# Side-chain chemistry in a minibinder against antibiotic biosynthesis monooxygenase

The site considered here on antibiotic biosynthesis monooxygenase poses a problem of mixed chemistry. Its helices and strands present both hydrophobic and charged side chains, and beside them runs a long, largely polar loop. A binder must cover this uneven surface while compensating the polar groups it takes away from water. All structures and binding outcomes below are computed predictions, and none has been measured.

Target sequence: MVIVAGHITVNPQQRDSYLAGCVSIVEQARQTDGCLDFAITADLLDSDRVNIFERWESQTAVESFRNSGPSEDQSSAILSASVTEYDIASTRPLTDDGTA

Starting minibinder, 74 residues: SAEEIRRQAEILRRRIESAAKEPLGPGGHMYVAYILHAAKRLLEEAEDPEVRETLERVIEDAERLMQKYKEANQ

In silico complex, binder last:
Amino acid sequence: MVIVAGHITVNPQQRDSYLAGCVSIVEQARQTDGCLDFAITADLLDSDRVNIFERWESQTAVESFRNSGPSEDQSSAILSASVTEYDIASTRPLTDDGTA
Amino acid sequence: SAEEIRRQAEILRRRIESAAKEPLGPGGHMYVAYILHAAKRLLEEAEDPEVRETLERVIEDAERLMQKYKEANQ
């Protein structure tokens, strides 16, 4: 299981427009086989900050998404990025898995 | 540390080289942007001339790759 998580910064005057442009990316990711979670969200405190969270079944799944067909490119709006890829050995749920 | 910066620079070099071999979709454009900005951040701290040269090449390659995808999306 792979997690990709962190944040980017954008011009705070353009953050809402940046997030609007990301809707298609989030929709495509959530429809991709092997995507467990995918979110791009405004930070509650810092107006220039956008938080990134992705969870994938495998490295192959995330690489397939990265290599999937053409898309709108929002990357020119990114002023800085601090995003890390984590290879997860084990997990322990903190809440019920929805079966109880 | 200088050794940690060297290690991270080599990781970024390998990642951008691998990304250049594949067509990129929505996740790939963001991934190349992440590599670009990580390299820029490390370059601010790197003192070793060889490590600095590696990071400058990563930046150049990432920028070239992003431009290639911009042209493909037109």

Every swap is made in the binder. Each design is built on, and compared with, the best one so far, called the template.

## 1. E22R, P23G, G28L and Y34M

In the starting design, E22 rests on target N67, and P23 grazes R66 and N67. G28 makes a backbone hydrogen bond with target R66, and Y34 lies against V83. Scoring of the four swaps places their predicted binding below the template's. No reliable pose emerges. Leucine may crowd the backbone contact at position 28, but the effects cannot be separated.

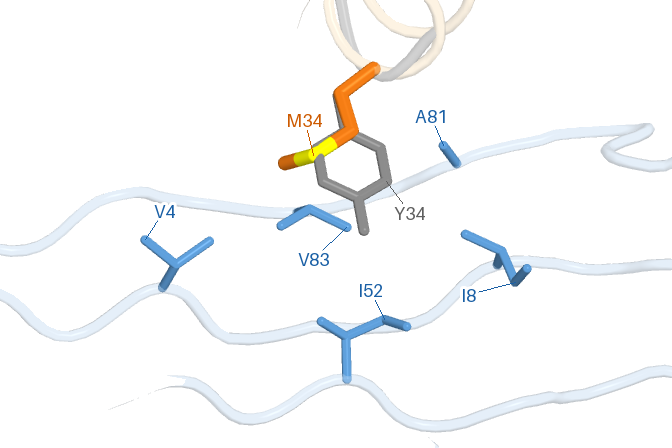
Y34M, laid onto the earlier pose near target I8, A81 and V83, with the old side chain gray, the new one orange and target residues blue. Each close-up shows one of several predicted models, with close polar atoms joined by dashes; only those that persist from model to model count as bonds in the text.

## 2. G28V

This design changes only G28, the helix 2 glycine whose backbone bonds to target R66. The predicted binding outcome, relative to the template, is a loss. The complex cannot be modelled with confidence. A branched side chain probably obstructs the close approach of the two backbones, as leucine may have done.

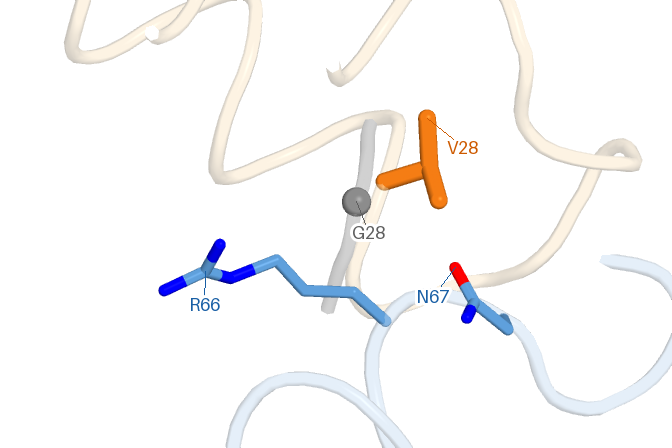
G28V beside target R66 and N67.

## 3. G25S

G25, in the loop before helix 2, also bonds backbone to backbone with target R66. The outcome of G25S is a predicted loss of binding, with no dependable pose. Since serine is small, the position may have almost no spare room, or may need a backbone conformation that favors glycine.

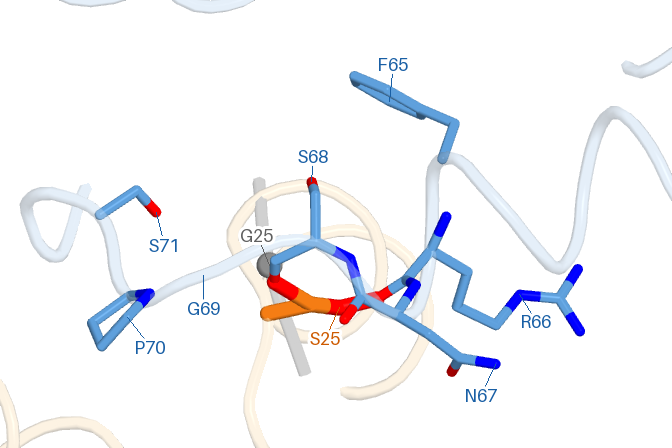
G25S and target residues F65 to S71.

## 4. L24I

The loop residue L24 only brushes target R66 and G69. Scoring of L24I puts its predicted binding level with the template's, and the swap is not kept. Isoleucine skims target S68, G69 and P70. Neither hydrophobic isomer appears to engage this polar edge.

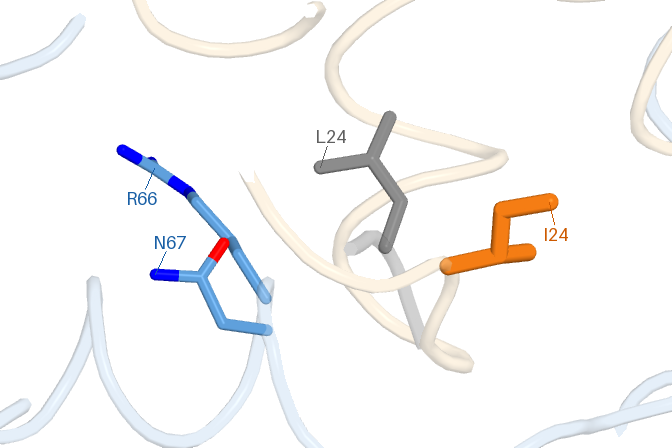
L24I near target R66 and N67.

## 5. E22Y, G25L, G27Q and H37I

E22 contacts target N67, and G25 bonds to the R66 backbone. In helix 2, G27 grazes target F65 and R66, while H37 lies on S80 and A81. Against the template, the computed binding outcome is a loss, and the binder finds no convincing placement. Removing G25 could suffice, given the serine result, so little can be inferred about the other swaps.

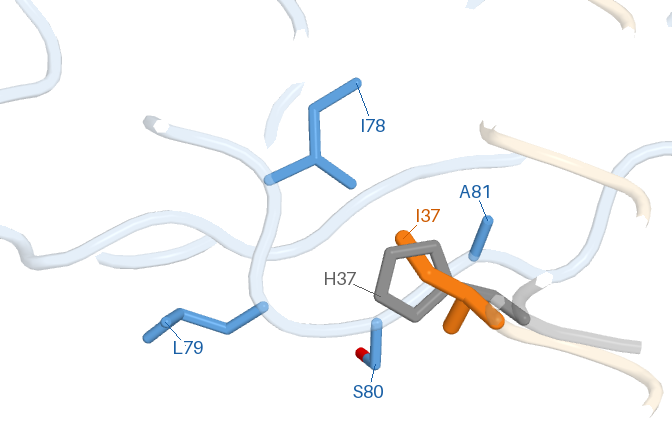
H37I beside target I78, L79, S80 and A81.

## 6. G27D

G27 has only marginal contact with target F65 and R66. The outcome of G27D is a predicted gain in binding, and this design becomes the template.

Aspartate packs against target F65, although it also approaches the like-charged E54. Binder G28 and H29 gain backbone hydrogen bonds to target S71, and H29 bonds to Y18. The G28–R66 bond is lost, as are the contacts of E22 with target N67 and P26 with S71. The benefit may come from this reseating, or from aspartate stabilizing the first turn of its helix.

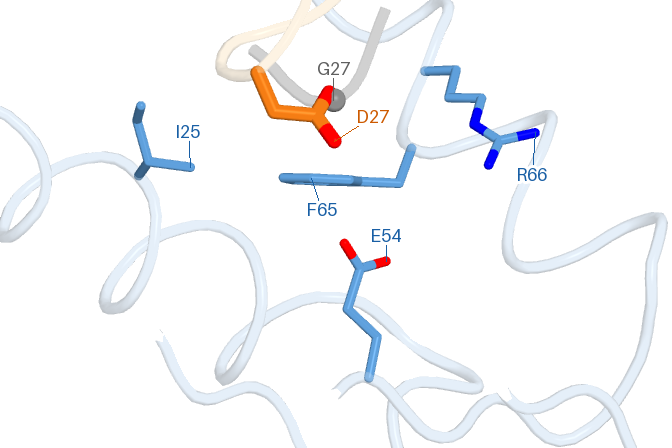
G27D among target I25, E54, F65 and R66.

## 7. L24Q, H29Q, H37F and N73S

L24 skirts the target loop. H29 hydrogen-bonds to target Y18, S71 and E72 and rests on Q74 and S75. H37 lies on target S80 and A81, and N73, in helix 3, on D73. Scoring places the predicted binding of this design far above the template's, and all four swaps are carried forward.

Q24 hydrogen-bonds to target N67, and Q29 to S71 and the Q74 backbone. F37 extends its strand contact to target L79, while S73 stays against D73. Elsewhere, binder P26 shifts from target F65 to Q74, and D27 reaches F38. Flexible amides plausibly suit the polar loop, and phenylalanine the strand, but no swap can be credited alone.

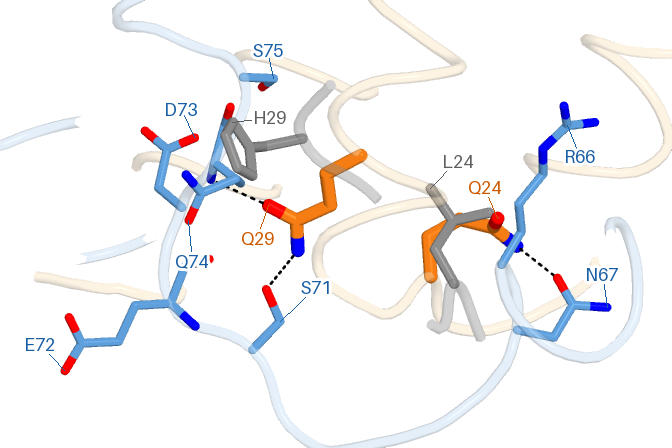
H29Q and L24Q with target R66, N67 and S71 to S75.

## 8. A33V

A33, in helix 2, sits against target I78. With the new template as the comparison, the predicted binding outcome is a large loss. Valine touches both S75 and I78, and binder Y34 reaches target A81, but P26 and Q29 lose their contacts with target Q74. The added bulk probably wedges the loop away, and valine also suits a helix less well.

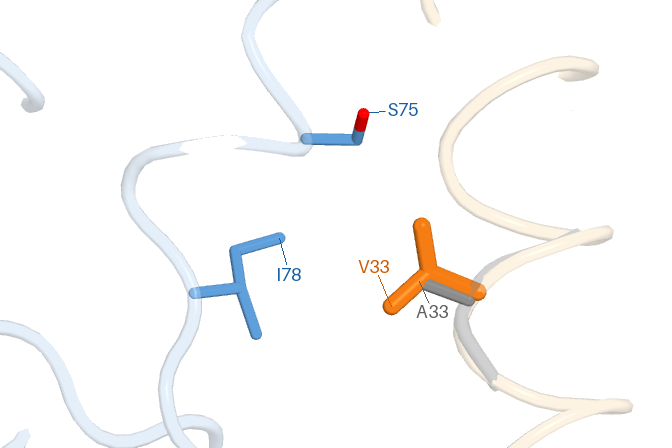
A33V against target S75 and I78.

## 9. Q29G

Q29 hydrogen-bonds to target S71 and the Q74 backbone. The outcome of Q29G is a loss of computed binding. Glycine retains only a backbone bond to S71. Binder P26 returns to target F65, while the Q24–N67 bond and the P26–Q74 and D27–F38 contacts disappear. Glutamine thus seems to hold the loop in an arrangement that its neighbors also use.

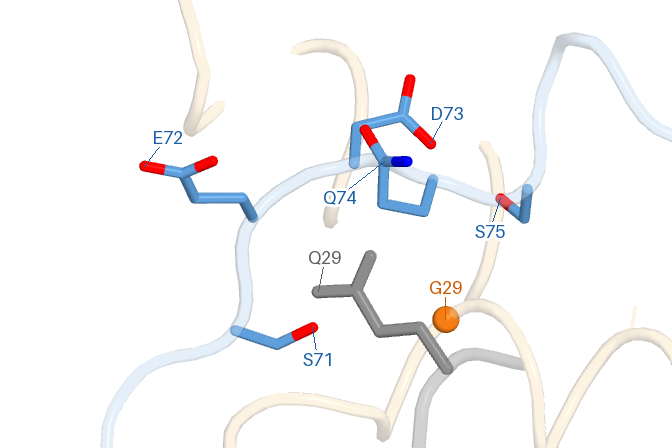
Q29G alongside target S71 to Q74 and S75.

## 10. R15K

R15, in helix 1, forms a salt bridge with target E85 and lies near the like-charged R66. Scoring of R15K leaves predicted binding level with the template, which is retained. Lysine keeps the bridge and avoids R66, though binder Q29 loses its bond to target S71. Either cation appears adequate.

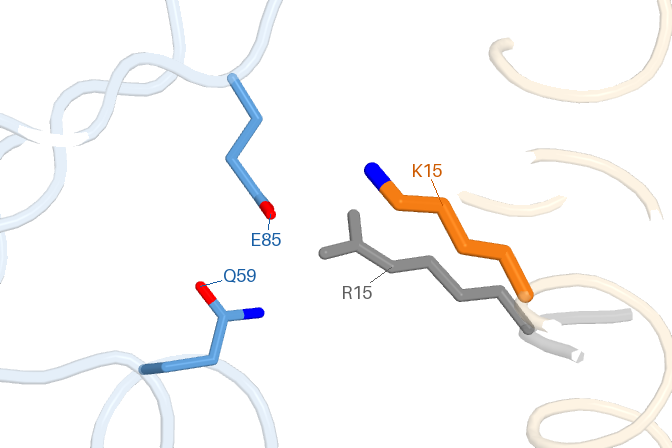
R15K near target Q59 and E85.

## 11. D27G

This swap restores glycine where D27 contacts target F38 and F65, close to E54. The predicted binding outcome is essentially a tie, so aspartate stays. Glycine only grazes target I25, F65 and R66, and the binder's A33 and Y34 lose contact with target I78 and I8. Aspartate's earlier advantage seems to depend on context, perhaps having become redundant after design 7.

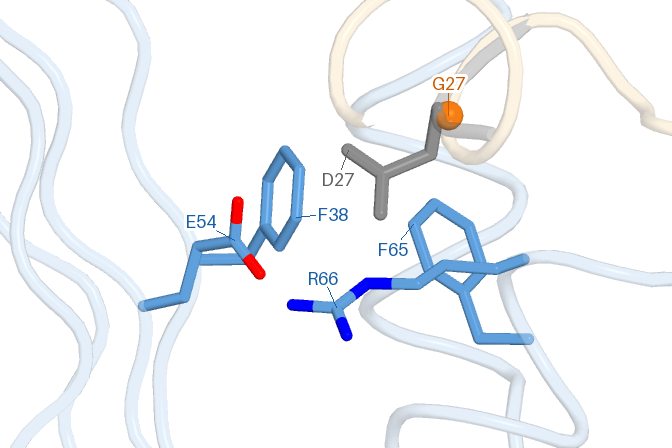
D27G with target F38, E54, F65 and R66.

## 12. K70R

K70, in helix 3, makes only glancing contact with target D73 and S76. The outcome of K70R is no real change in predicted binding, and the template stands. Arginine is equally peripheral and forms no salt bridge with D73, which probably explains the indifference.

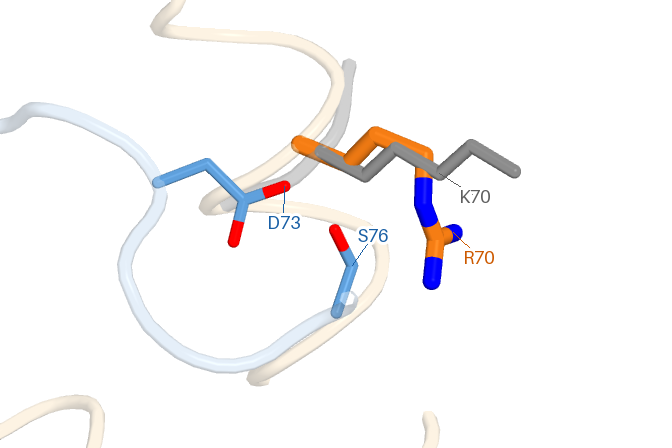
K70R near target D73 and S76.

## 13. Y69Q

Y69, also in helix 3, lightly touches target D73 and S75. Scoring of Y69Q places its predicted binding far below the template's, with no trustworthy pose. Such slight contacts do not explain the result. The ring may instead support the binder's own fold.

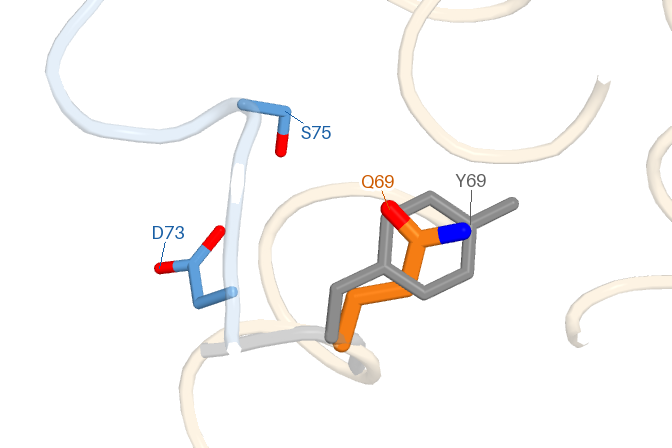
Y69Q laid onto the earlier pose, near target D73 and S75.

## 14. Y31F

Y31, in helix 2, lies against target R66. Compared with the template, the modelled binding outcome for Y31F is a gain, and it becomes the new template. Phenylalanine keeps the same contact, so the contacts alone offer no explanation. Possibly the ring supplies the useful packing against arginine, while the hydroxyl costs energy to remove from water.

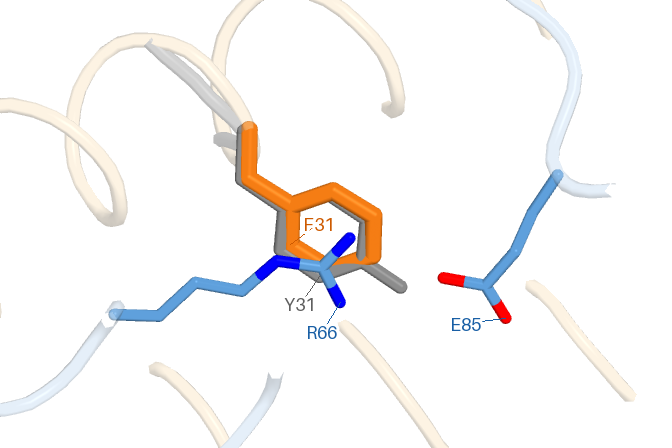
Y31F with target R66 and E85.

## 15. D27E, Q29Y, M30S and R41S

D27 contacts target F38 and F65, Q29 bonds to the Q74 backbone, and M30 packs among I40, Q74 and I78. R41 bonds to the backbone of target A81 and rests on S82. The outcome is a large loss of predicted binding, and no pose is credible. The two serines probably forfeit hydrophobic packing and reach, although no single cause is isolated.

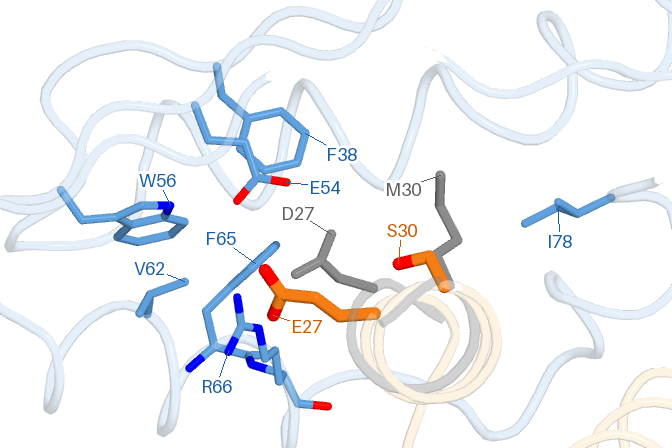
M30S and D27E laid onto the earlier pose, among target F38, E54, F65, R66 and I78.

## 16. P26K, Q29F, Y34F and R41S

P26 nestles among target I25, G69, P70 and Q74, and Y34 covers I8 and V83. Q29 and R41 bond to the target backbone at Q74 and A81. Scoring ranks this design far below the template in predicted binding, leaving its placement uncertain. Phenylalanine cannot reproduce the side-chain bond of Q29, and lysine may fit the proline's niche poorly, but any of the swaps could contribute.

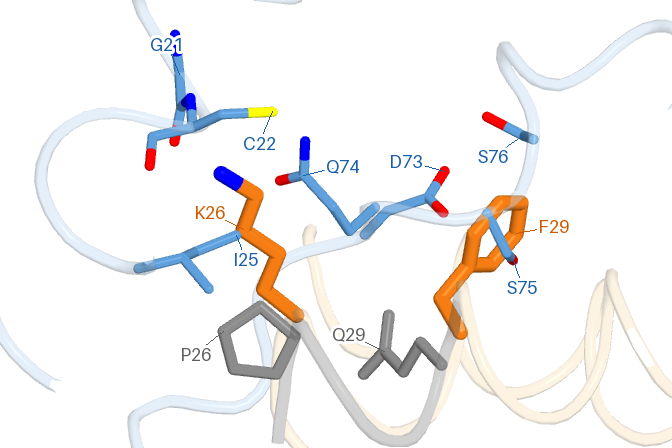
P26K and Q29F laid onto the earlier pose, near target I25, D73, Q74 and S75.

## 17. D27T, F37W, Y69F and K70M

D27 lies against target F38 and F65, and F37 spans L79 to A81. Y69 and K70 sit at the margin, near target D73. The predicted binding outcome against the template is a large loss, without a reliable pose. Tryptophan may be too large for the strand, or the Y69 hydroxyl may matter, but this design cannot distinguish among the four swaps.

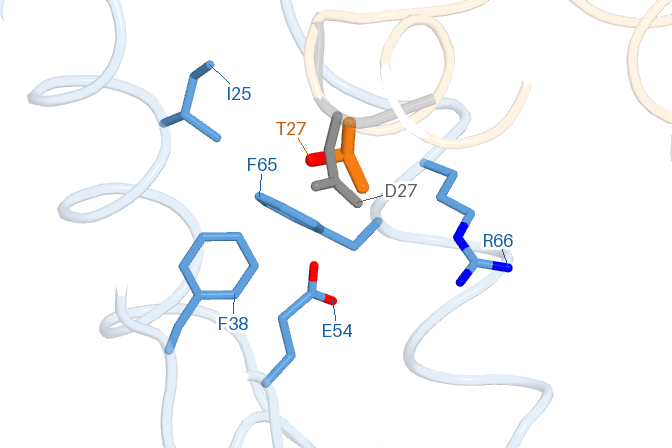
D27T laid onto the earlier pose, with target I25, F38, E54, F65 and R66.

## 18. F31Q

F31 rests on target R66. The outcome of F31Q is a large predicted loss of binding. Glutamine still touches R66, but binder P26 loses target P70 and Q74, and D27 loses F38. Since both tyrosine and phenylalanine fare better, a rigid aromatic face probably helps seat the start of helix 2.

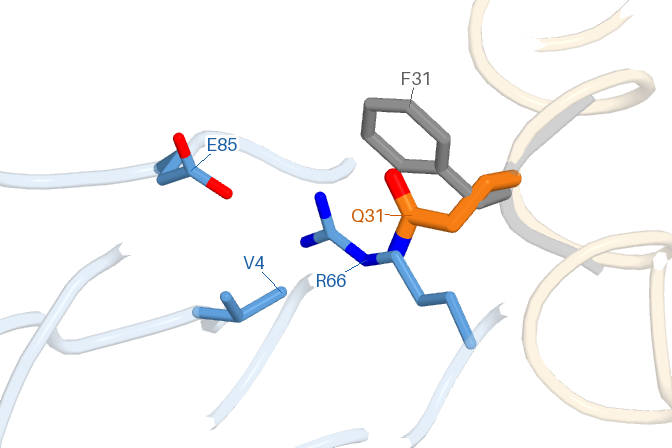
F31Q among target V4, R66 and E85.

## What the target asks of a binder

The best design is design 14, which carries L24Q, G27D, H29Q, Y31F, H37F and N73S. Its predicted binding is far better than the starting design's, and its interface is modelled with confidence.

Final sequence: SAEEIRRQAEILRRRIESAAKEPQGPDGQMFVAYILFAAKRLLEEAEDPEVRETLERVIEDAERLMQKYKEASQ

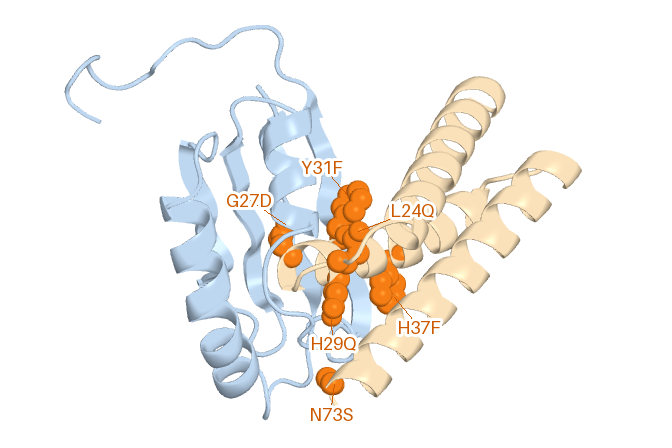
The final complex, with the target pale blue, the binder pale orange and side chains that differ from the start as orange spheres.

Helix 2 and the loop before it carry most of the interface. The predictions favor glycine at binder positions 25 and 28, both bonded to the backbone of target R66, and an aromatic ring against that arginine at 31, preferably phenylalanine. They also favor glutamine at 29 to bond with the target loop, a small alanine at 33 against target I78, and tyrosine retained at 69.

The best model also uses binder Q24 to bond with target N67, R41 to bond with the A81 backbone, and P26, M30, Y34 and F37 for hydrophobic packing, though their individual contributions are unresolved. Arginine or lysine serves at binder position 15, opposite target E85, and at the peripheral position 70. Aspartate at 27 helps in the starting context but is later dispensable.

The predictions disfavor side chains at 25 or 28, added bulk at 33, glycine at 29, and glutamine in place of the rings at 31 or 69.